Designing an antibody Fv against the sulfur carrier protein ThiS

The target is ThiS from Gammaproteobacteria, a small protein that carries sulfur in thiamine biosynthesis.

Target sequence: MPKLSLNGEQITLLDLKSLSSLLDDQGYQSQKIAVAINGSFVPRSQYGETMVNDNDEVDVIQAVGGG

Starting Fv: VH: EVQLQQSGVELVRAGSSVKMSCKASGYTFTDHSMNWVKQRPGQGLEWIGYNNPRRDVITYNEKFKGKTTLTVDKSSNTAYMQLRSLTSEDSAVYFCARSGRGAAALQLDYWGQGTTLTVSS VL: DIQMTQIPSSLSASLGDRVSISCRASQDIDGGLNWYQQKPDGTIKLLIYFTSRLDSGVPSRFSGSGSGTDYSLTISNLEQEDIATYFCQQLISNSRTFGGGTKLEIK

Here is the predicted structure of the unmutated complex.
């Protein structure tokens, strides 16, 4: 099962998924955010086509808690 | 507190190589990539690349691929940059800078004091 | 490669003034832009990340704004400690290009 870092915390996924699916699962949908994968900015228009992989470092910026 | 302590001033001859260091303290070294930035006298900043010590991955700005080698020593929490085949164009101040994480991602949140390199002919 | 054009290259203003520094990208960077301050002794620190978010401990007289290709840093109520060179940096390409810098002096 893929394991990745989200904002410094390790999470385990059941299966590989798109960045948009990850963000939805983690409660970031409808929030004004920016995302980096492995230190590289991901434009909002690319969330659906960008896949997150094993050992990726995903950072969400301007995230609002309770999401 | 986070500190990045860089090695001292270097005066070297053209054609040689130099290796400078950046010792990190106050955080878990493998949680953050270490970046390097060049500043020529009276000029702006150029990003050289970074080393991700957790993934053991190095990413270079294409401009610097043939010039630089980035390494880390995890046991001493130290990042290194080697410059080869030195010319006067390499005379500059070189900074190490830490990548942030989470909300601080995409930023260089802590910087070393800089290492001045002077290349003489 | 994304070029960052920073204007002005130098700026002189009085204590208490409000100044703005412009940074223009050669293509849309979707807000992926930071601002850094380099003091006269050469030390560098982050001021603003992702266009408008102040780094911890940065005075509220600093603010950032912009979208698309056009971004600015505004400093209100200038203080002596604001003497520095200011740099923008784009974050979306592998070159992570900095602007040319704006040297701020207080007359």
């Amino acid at each position: 099962m893929p394991k990745l870092s989200l904002n410094g915390e390790q999470i385990t996924l059941l299966d590989l998924k798109s960045l948009s699916s990850l963000l939805d699962d983690q409660g970031y949908q409808s929030q004004k955010i920016a995302v980096a994968i492995n230190g590289s900015f991901v434009p909002r228009s690319q969330y659906g086509e960008t896949m997150v992989n094993d050992n990726d470092e995903v950072d969400v910026i301007q995230a609002v808690g309770g999401g | 507190e986070v500190q990045l302590q860089q090695s001292g001033v270097e005066l070297v001859r053209a054609g040689s190589s130099v290796k400078m260091s950046c010792k990190a303290s106050g955080y878990t070294f493998t949680d953050h990539s270490m970046n390097w930035v060049k500043q020529r006298p009276g000029q702006g900043l150029e990003w050289i690349g970074y080393n991700n010590p957790r993934r053991d991955v190095i990413t270079y700005n294409e401009k610097f691929k043939g010039k630089t080698t980035l390494t880390v020593d995890k046991s001493s929490n130290t990042a290194y940059m080697q410059l080869r085949s030195l010319t006067s164009e390499d005379s500059a101040v070189y900074f190490c800078a830490r990548s942030g994480r989470g909300a601080a991602a995409l930023q260089l949140d802590y910087w070393g004091q800089g290492t001045t390199l002077t290349v003489s002919s | 490669d994304i070029q960052m054009t920073q204007i002005p290259s130098s700026l002189s203003a009085s204590l208490g003034d409000r100044v703005s520094i412009s940074c223009r990208a050669s293509q849309d960077i979707d807000g992926g832009l930071n601002w850094y301050q380099q003091k006269p002794d050469g030390t560098i620190k982050l001021l603003i990340y992702f266009t408008s978010r102040l780094d911890s401990g940065v005075p509220s007289r600093f603010s950032g704004s912009g979208s698309g290709t056009d971004y600015s840093l505004t400093i209100s109520n200038l203080e002596q400690e604001d003497i520095a060179t200011y740099f923008c940096q784009q974050l979306i390409s592998n070159s992570r290009t900095f602007g040319g810098g704006t040297k701020l002096e207080i007359k």

The site spans the target's strand residues A34, A36, D59 and I61, the loop from N38 to F41, and nearby R44 and E57. Binder residues are labelled VH or VL, and numbering is sequential along each chain. All structures and binding effects here are computed, not measured.

Round 1. The mutation is VL R53→N in CDR-L2, where the arginine grazes target Q62. Introduced into the starting design, it produces no net change in predicted binding. The asparagine just brushes target V64, so one marginal contact apparently replaces another. The starting Fv remains the working design.

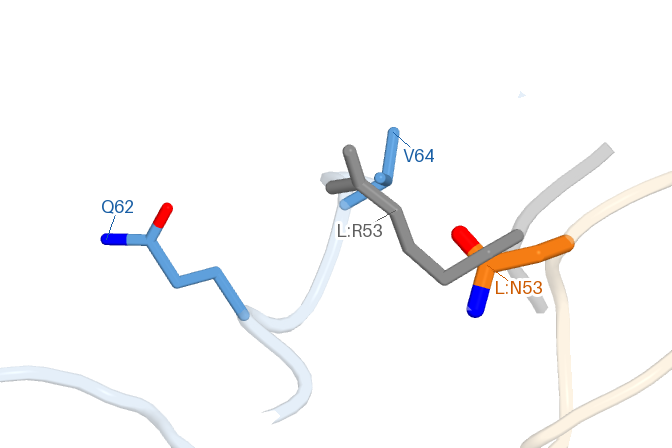
VL R53→N near target Q62 and V64, with the old side chain gray, the new one orange and target residues blue. Here and below, any dashes link polar atoms that lie close in one sampled model; the discussion ignores those that don't recur across predictions.

Round 2. VH R54→H changes a CDR-H2 residue that packs and forms a salt bridge with target E57, while VL R96→L removes a CDR-L3 hydrogen bond to the target G39 backbone. The variant is predicted to preserve affinity, and is not adopted. The histidine still lies against E57, the leucine makes no lasting contact, and VH R101 now packs on E57 too. Both lost polar interactions seem dispensable here.

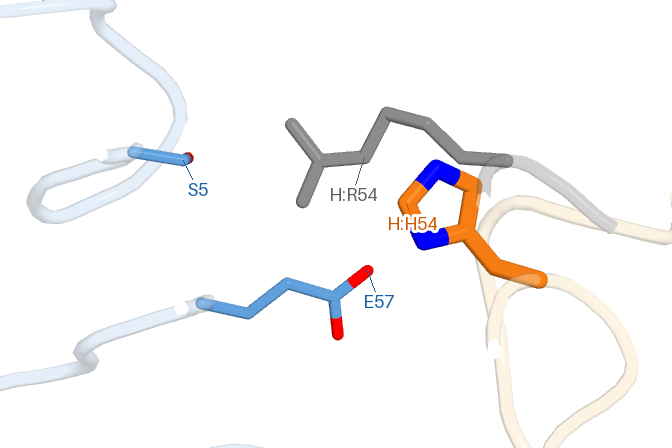
VH R54→H with target S5 and E57.

Round 3. VH R54→K alters the same partner of target E57, and VH G102→R replaces a CDR-H3 glycine whose backbone hydrogen-bonds to target D59. The modelled interaction suffers, and the pair is dropped. No reliable pose emerges, so the cause is unclear, but positive charge alone does not secure a fit beside these acidic residues.

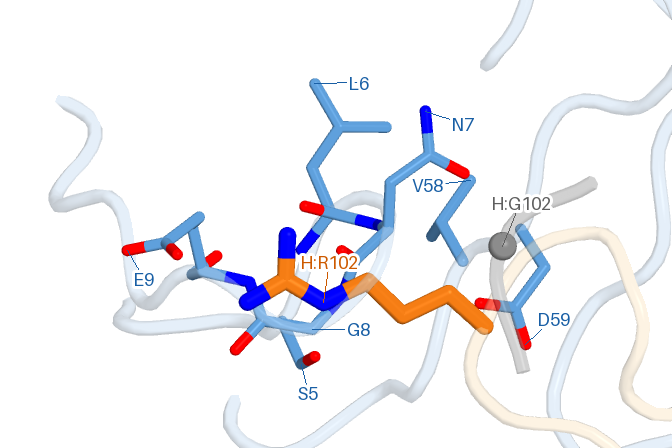
VH G102→R overlaid on the earlier pose, near target S5, N7, G8 and D59.

Round 4. VH R54→S gives up the arginine that pairs with target E57, and VH A105→R enlarges a CDR-H3 residue resting on target D59 and I61. Together they likely make a looser binder, and neither is kept. The pose is uncertain. Arginine may crowd the strand surface, though the serine could equally be responsible.

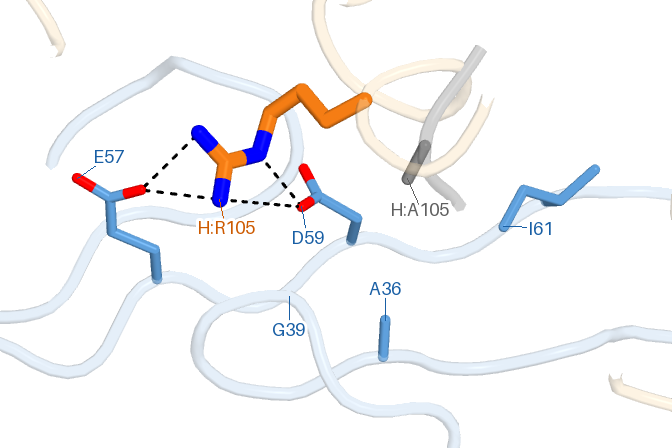
VH A105→R with target A36, D59 and I61.

Round 5. VH R101→G removes a CDR-H3 side chain that hydrogen-bonds to target S5 and forms a salt bridge with D59. This produces a loss in predicted binding, and the arginine stays. The variant cannot be placed with confidence, which suggests that this version of the loop relies on those polar contacts.

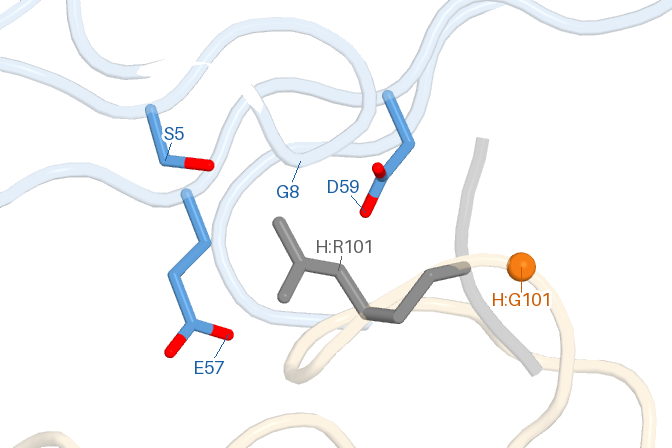
VH R101→G overlaid on the earlier pose, beside target S5, E57 and D59.

Round 6. VL G32→A adds a methyl group at a CDR-L1 position with no stable target contact. The variant is predicted to enhance affinity and becomes the working design. The alanine packs against target F41, and VH R101 picks up contact with E57. The methyl probably fills a small gap beside the aromatic ring.

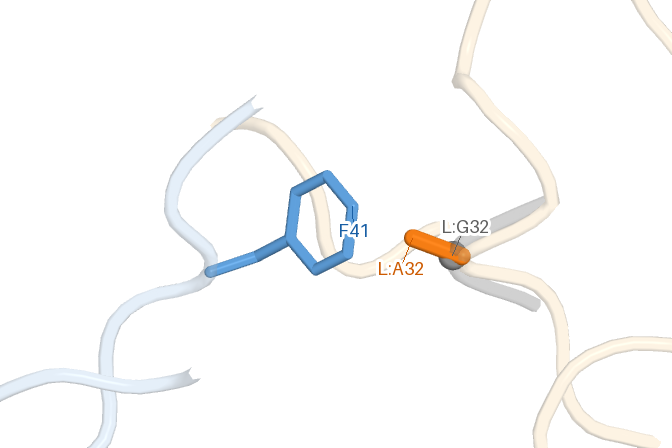
VL G32→A beside target F41.

Round 7. VH L106→Y changes the CDR-H3 residue lying across target A36, F41 and I61, and VL A32→M lengthens the side chain touching F41. The modelled interaction suffers badly, and both are discarded. There is no trustworthy pose to inspect. Two larger side chains may overfill the space around F41, but their effects cannot be separated.

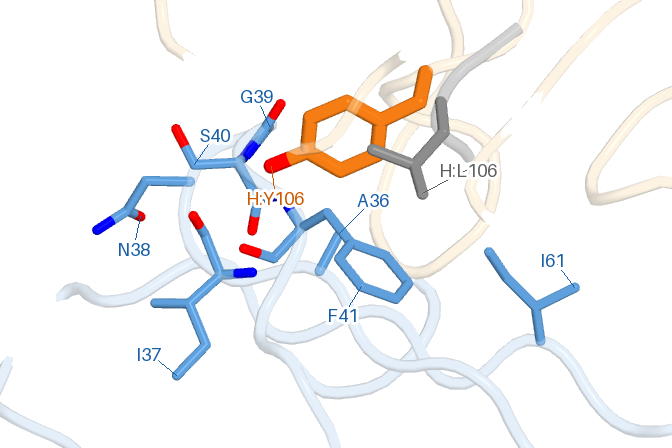
VH L106→Y overlaid on the earlier pose, among target A36, G39, F41 and I61.

Round 8. VH G102→Y puts an aromatic ring on the residue whose backbone bonds to target D59. It likely makes the Fv a looser binder than the working design, and is set aside. The model settles on no dependable pose, leaving the loss unexplained.

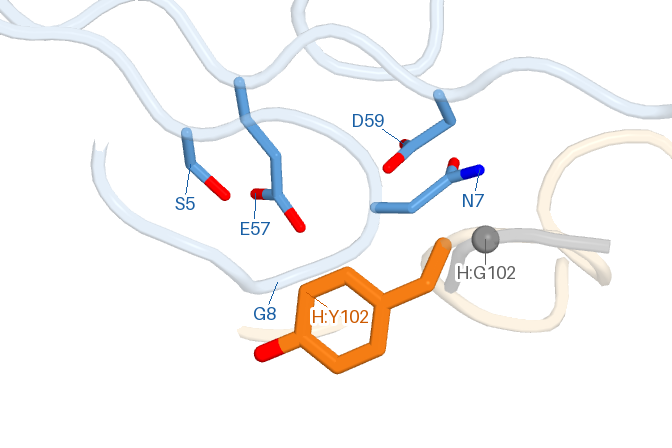
VH G102→Y with target N7, G8 and D59.

Round 9. VH R55→L replaces a CDR-H2 arginine that packs on target N38 and E57 and hydrogen-bonds to N38 and the N55 backbone. VL I92→R changes a CDR-L3 contact with target F41 and P43. The pair lowers predicted binding and is not kept. Leucine touches N38 and N55 but cannot hydrogen-bond through its side chain. Arginine still reaches F41 and P43, while VL F50 loses F41. Either the missing bonds or a charge on this nonpolar patch could explain the loss.

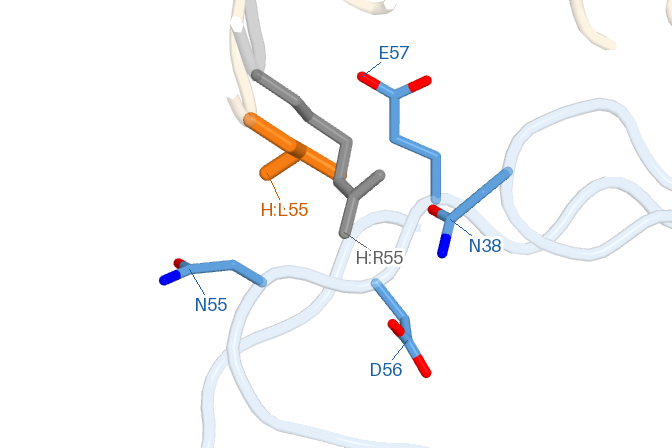
VH R55→L with target N38, N55 and E57.

Round 10. VL I92→Y again changes the residue against target F41 and P43. This variant is predicted to enhance affinity and is carried forward. Tyrosine touches the same two residues, so the contacts alone do not explain the gain. A flat ring plausibly fits phenylalanine and proline better than a branched chain does.

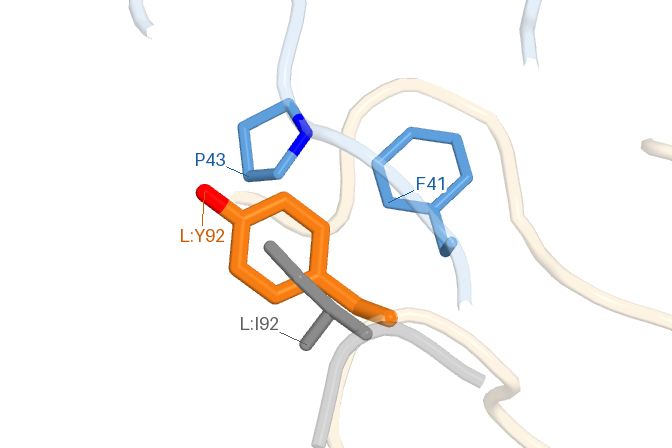
VL I92→Y against target F41 and P43.

Round 11. VH G102→Y returns at the backbone contact with target D59, now alongside VL G31→D, at a CDR-L1 position lacking steady contact. The modelled interaction benefits, and both join the working design. The tyrosine packs on target N7 and G8, the aspartate forms a salt bridge with R44, and VL D30 gains a hydrogen bond to the R44 backbone. VH N52 and VH R101 lose contacts with E57, and the latter also with S5. Since the tyrosine lowered predicted binding in round 8, its value seems to depend on context, perhaps on VL D31 or VL Y92 steadying the pose.

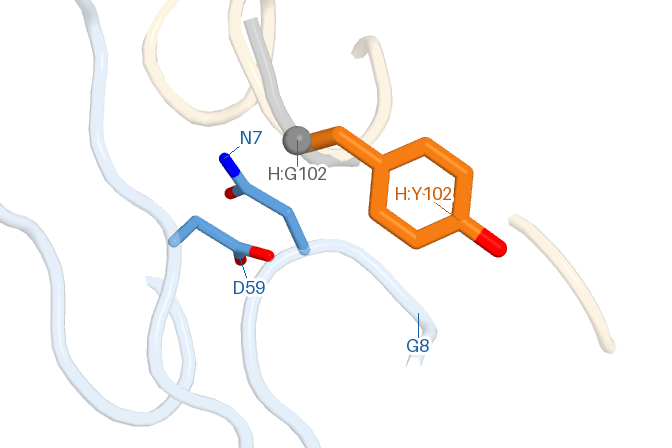
VH G102→Y with target N7, G8 and D59.

Round 12. VH A105→P changes a residue now resting on target D59, and VL R53→N replaces an arginine now against target A63. They likely make a tighter binder, and both are retained. Proline covers target A36, D59 and I61, and asparagine hydrogen-bonds to the G66 backbone. VH R101 gains salt bridges with E57 and D59, while VH L106 trades I61 for G39. Proline may stiffen the loop as well as add packing. The asparagine was neutral in round 1, but on a different background, so the credit stays shared.

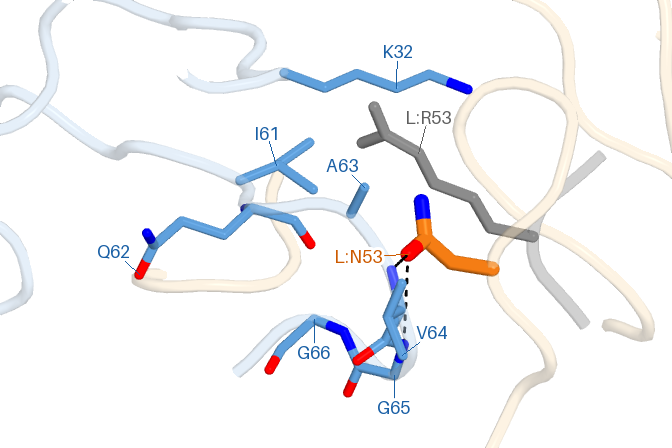
VL R53→N beside target A63, V64 and G66.

Round 13. VH Y102→N removes the ring lying on target N7 and G8, at a position whose backbone also bonds to D59. Predicted binding falls, so tyrosine stays. Asparagine only skims G8 and D59, and VH R101 loses both salt bridges. In this background the ring appears to hold CDR-H3 against the target.

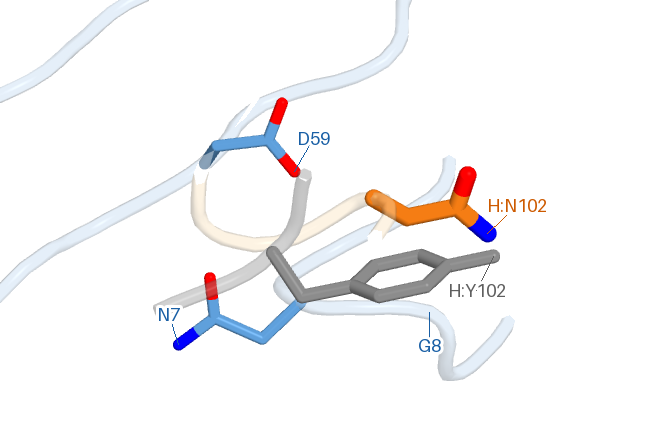
VH Y102→N with target N7, G8 and D59.

Round 14. VH Y102→L replaces that ring on target N7 and G8. VL D30→E lengthens a CDR-L1 residue that packs on target F41 and R44 and holds R44 by a salt bridge and a backbone hydrogen bond. The variant is predicted to lower affinity and is dropped. Leucine hardly reaches D59, and VH R101 again loses its salt bridges. Glutamate packs on F41 and P43 and keeps the hydrogen bond, but not the salt bridge. Side-chain shape probably matters at both positions, though neither mutation is isolated.

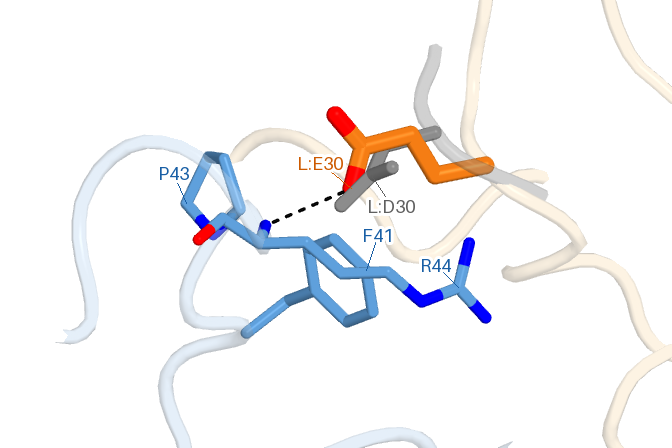
VL D30→E with target F41, P43 and R44.

Round 15. VH Y102→Q and VL D30→Y change the same two positions, facing target N7 and G8 on one side and F41 and R44 on the other. The modelled interaction suffers severely, and the working design stands. No credible pose is found. Losing the ring and an acidic partner for R44 at once may weaken both ends of the interface.

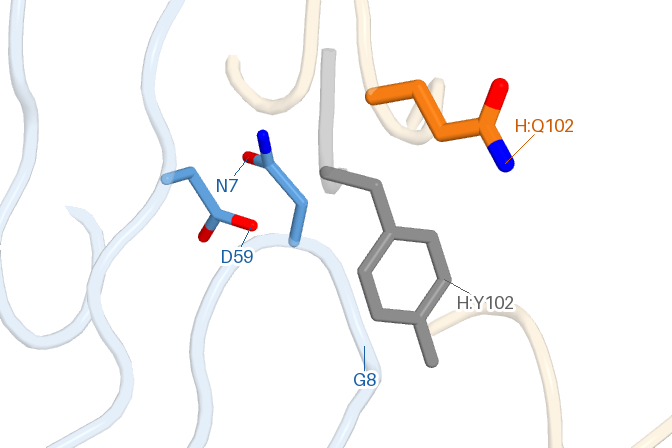
VH Y102→Q with target N7, G8 and D59.

Round 16. VH R101→G removes the arginine that pairs with target E57 and D59, and VH A103→G trims a CDR-H3 residue that lightly touches target N7, V60 and I61. The two likely make a tighter binder, and both are adopted. VH G101 has no steady contact, but the VH G103 backbone takes over the D59 hydrogen bond from VH Y102. VH R55 gains a salt bridge with E57, VL N53 packs on V64, and VH P105 loses A36. Unlike in round 5, the arginine is expendable, perhaps because the remodelled loop has other anchors and the glycines let it settle against D59.

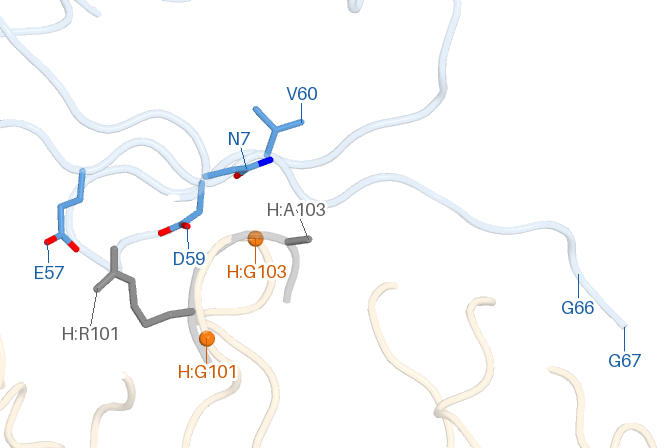
VH R101→G and VH A103→G near target N7, E57, D59 and V60.

Round 17. VH R55→Y replaces the arginine bonded to target N38, N55 and E57, and VL D30→W replaces the aspartate against target F41 and R44. They produce a large loss in predicted binding and are discarded. The pose shifts, with tyrosine touching only N38 and tryptophan lying on target S30 and R44. VH L106 loses A36 and VL Y49 loses I61. Bulky rings probably cannot stand in for the two charge pairs.

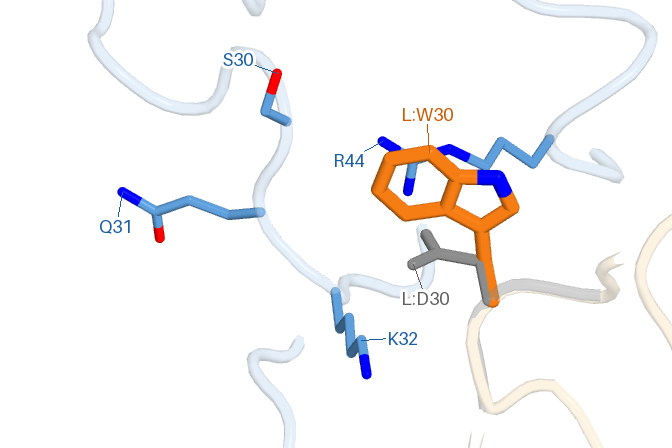
VL D30→W near target S30, K32 and R44, with the earlier binder overlaid on the new pose.

The best design overall comes from round 16 and is predicted to bind far better than the start, with a confidently modelled interface. It carries VH R101→G, G102→Y, A103→G and A105→P, and VL G31→D, G32→A, R53→N and I92→Y.

Final Fv: VH: EVQLQQSGVELVRAGSSVKMSCKASGYTFTDHSMNWVKQRPGQGLEWIGYNNPRRDVITYNEKFKGKTTLTVDKSSNTAYMQLRSLTSEDSAVYFCARSGGYGAPLQLDYWGQGTTLTVSS VL: DIQMTQIPSSLSASLGDRVSISCRASQDIDDALNWYQQKPDGTIKLLIYFTSNLDSGVPSRFSGSGSGTDYSLTISNLEQEDIATYFCQQLYSNSRTFGGGTKLEIK

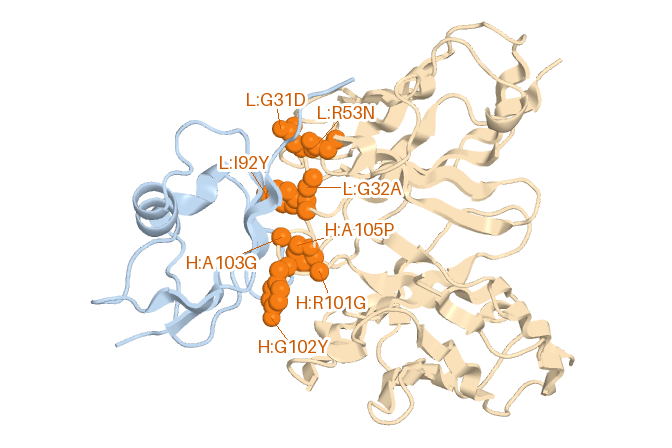
The final complex, with the target pale blue, the binder pale orange and side chains that differ from the start as orange spheres.

The predictions favor a close-fitting nonpolar core around target F41, with small VL A32, aromatic VL F50 and VL Y92, and aliphatic VH L106. VH P105, VL F50 and framework VL Y49 cover target I61. At the edges they favor complementary charge, with VL D30 and VL D31 at target R44, and VH R55 at target E57, where it also hydrogen-bonds to N38. VH R54 adds a salt bridge but appears more tolerant of change.

In CDR-H3, the favored combination is tyrosine at VH 102 over target N7 and G8, flanked by glycines, with a backbone hydrogen bond to target D59. These choices depend on context, since VH G102→Y and VH R101→G each lower predicted binding when tried alone on earlier designs. The predictions disfavor enlarging VH 106 and VL 32 together, and giving up VH Y102 once it is established. Every variant replacing VH R55 or VL D30, or adding arginine to CDR-H3, is also predicted to bind worse, though each carries a second mutation.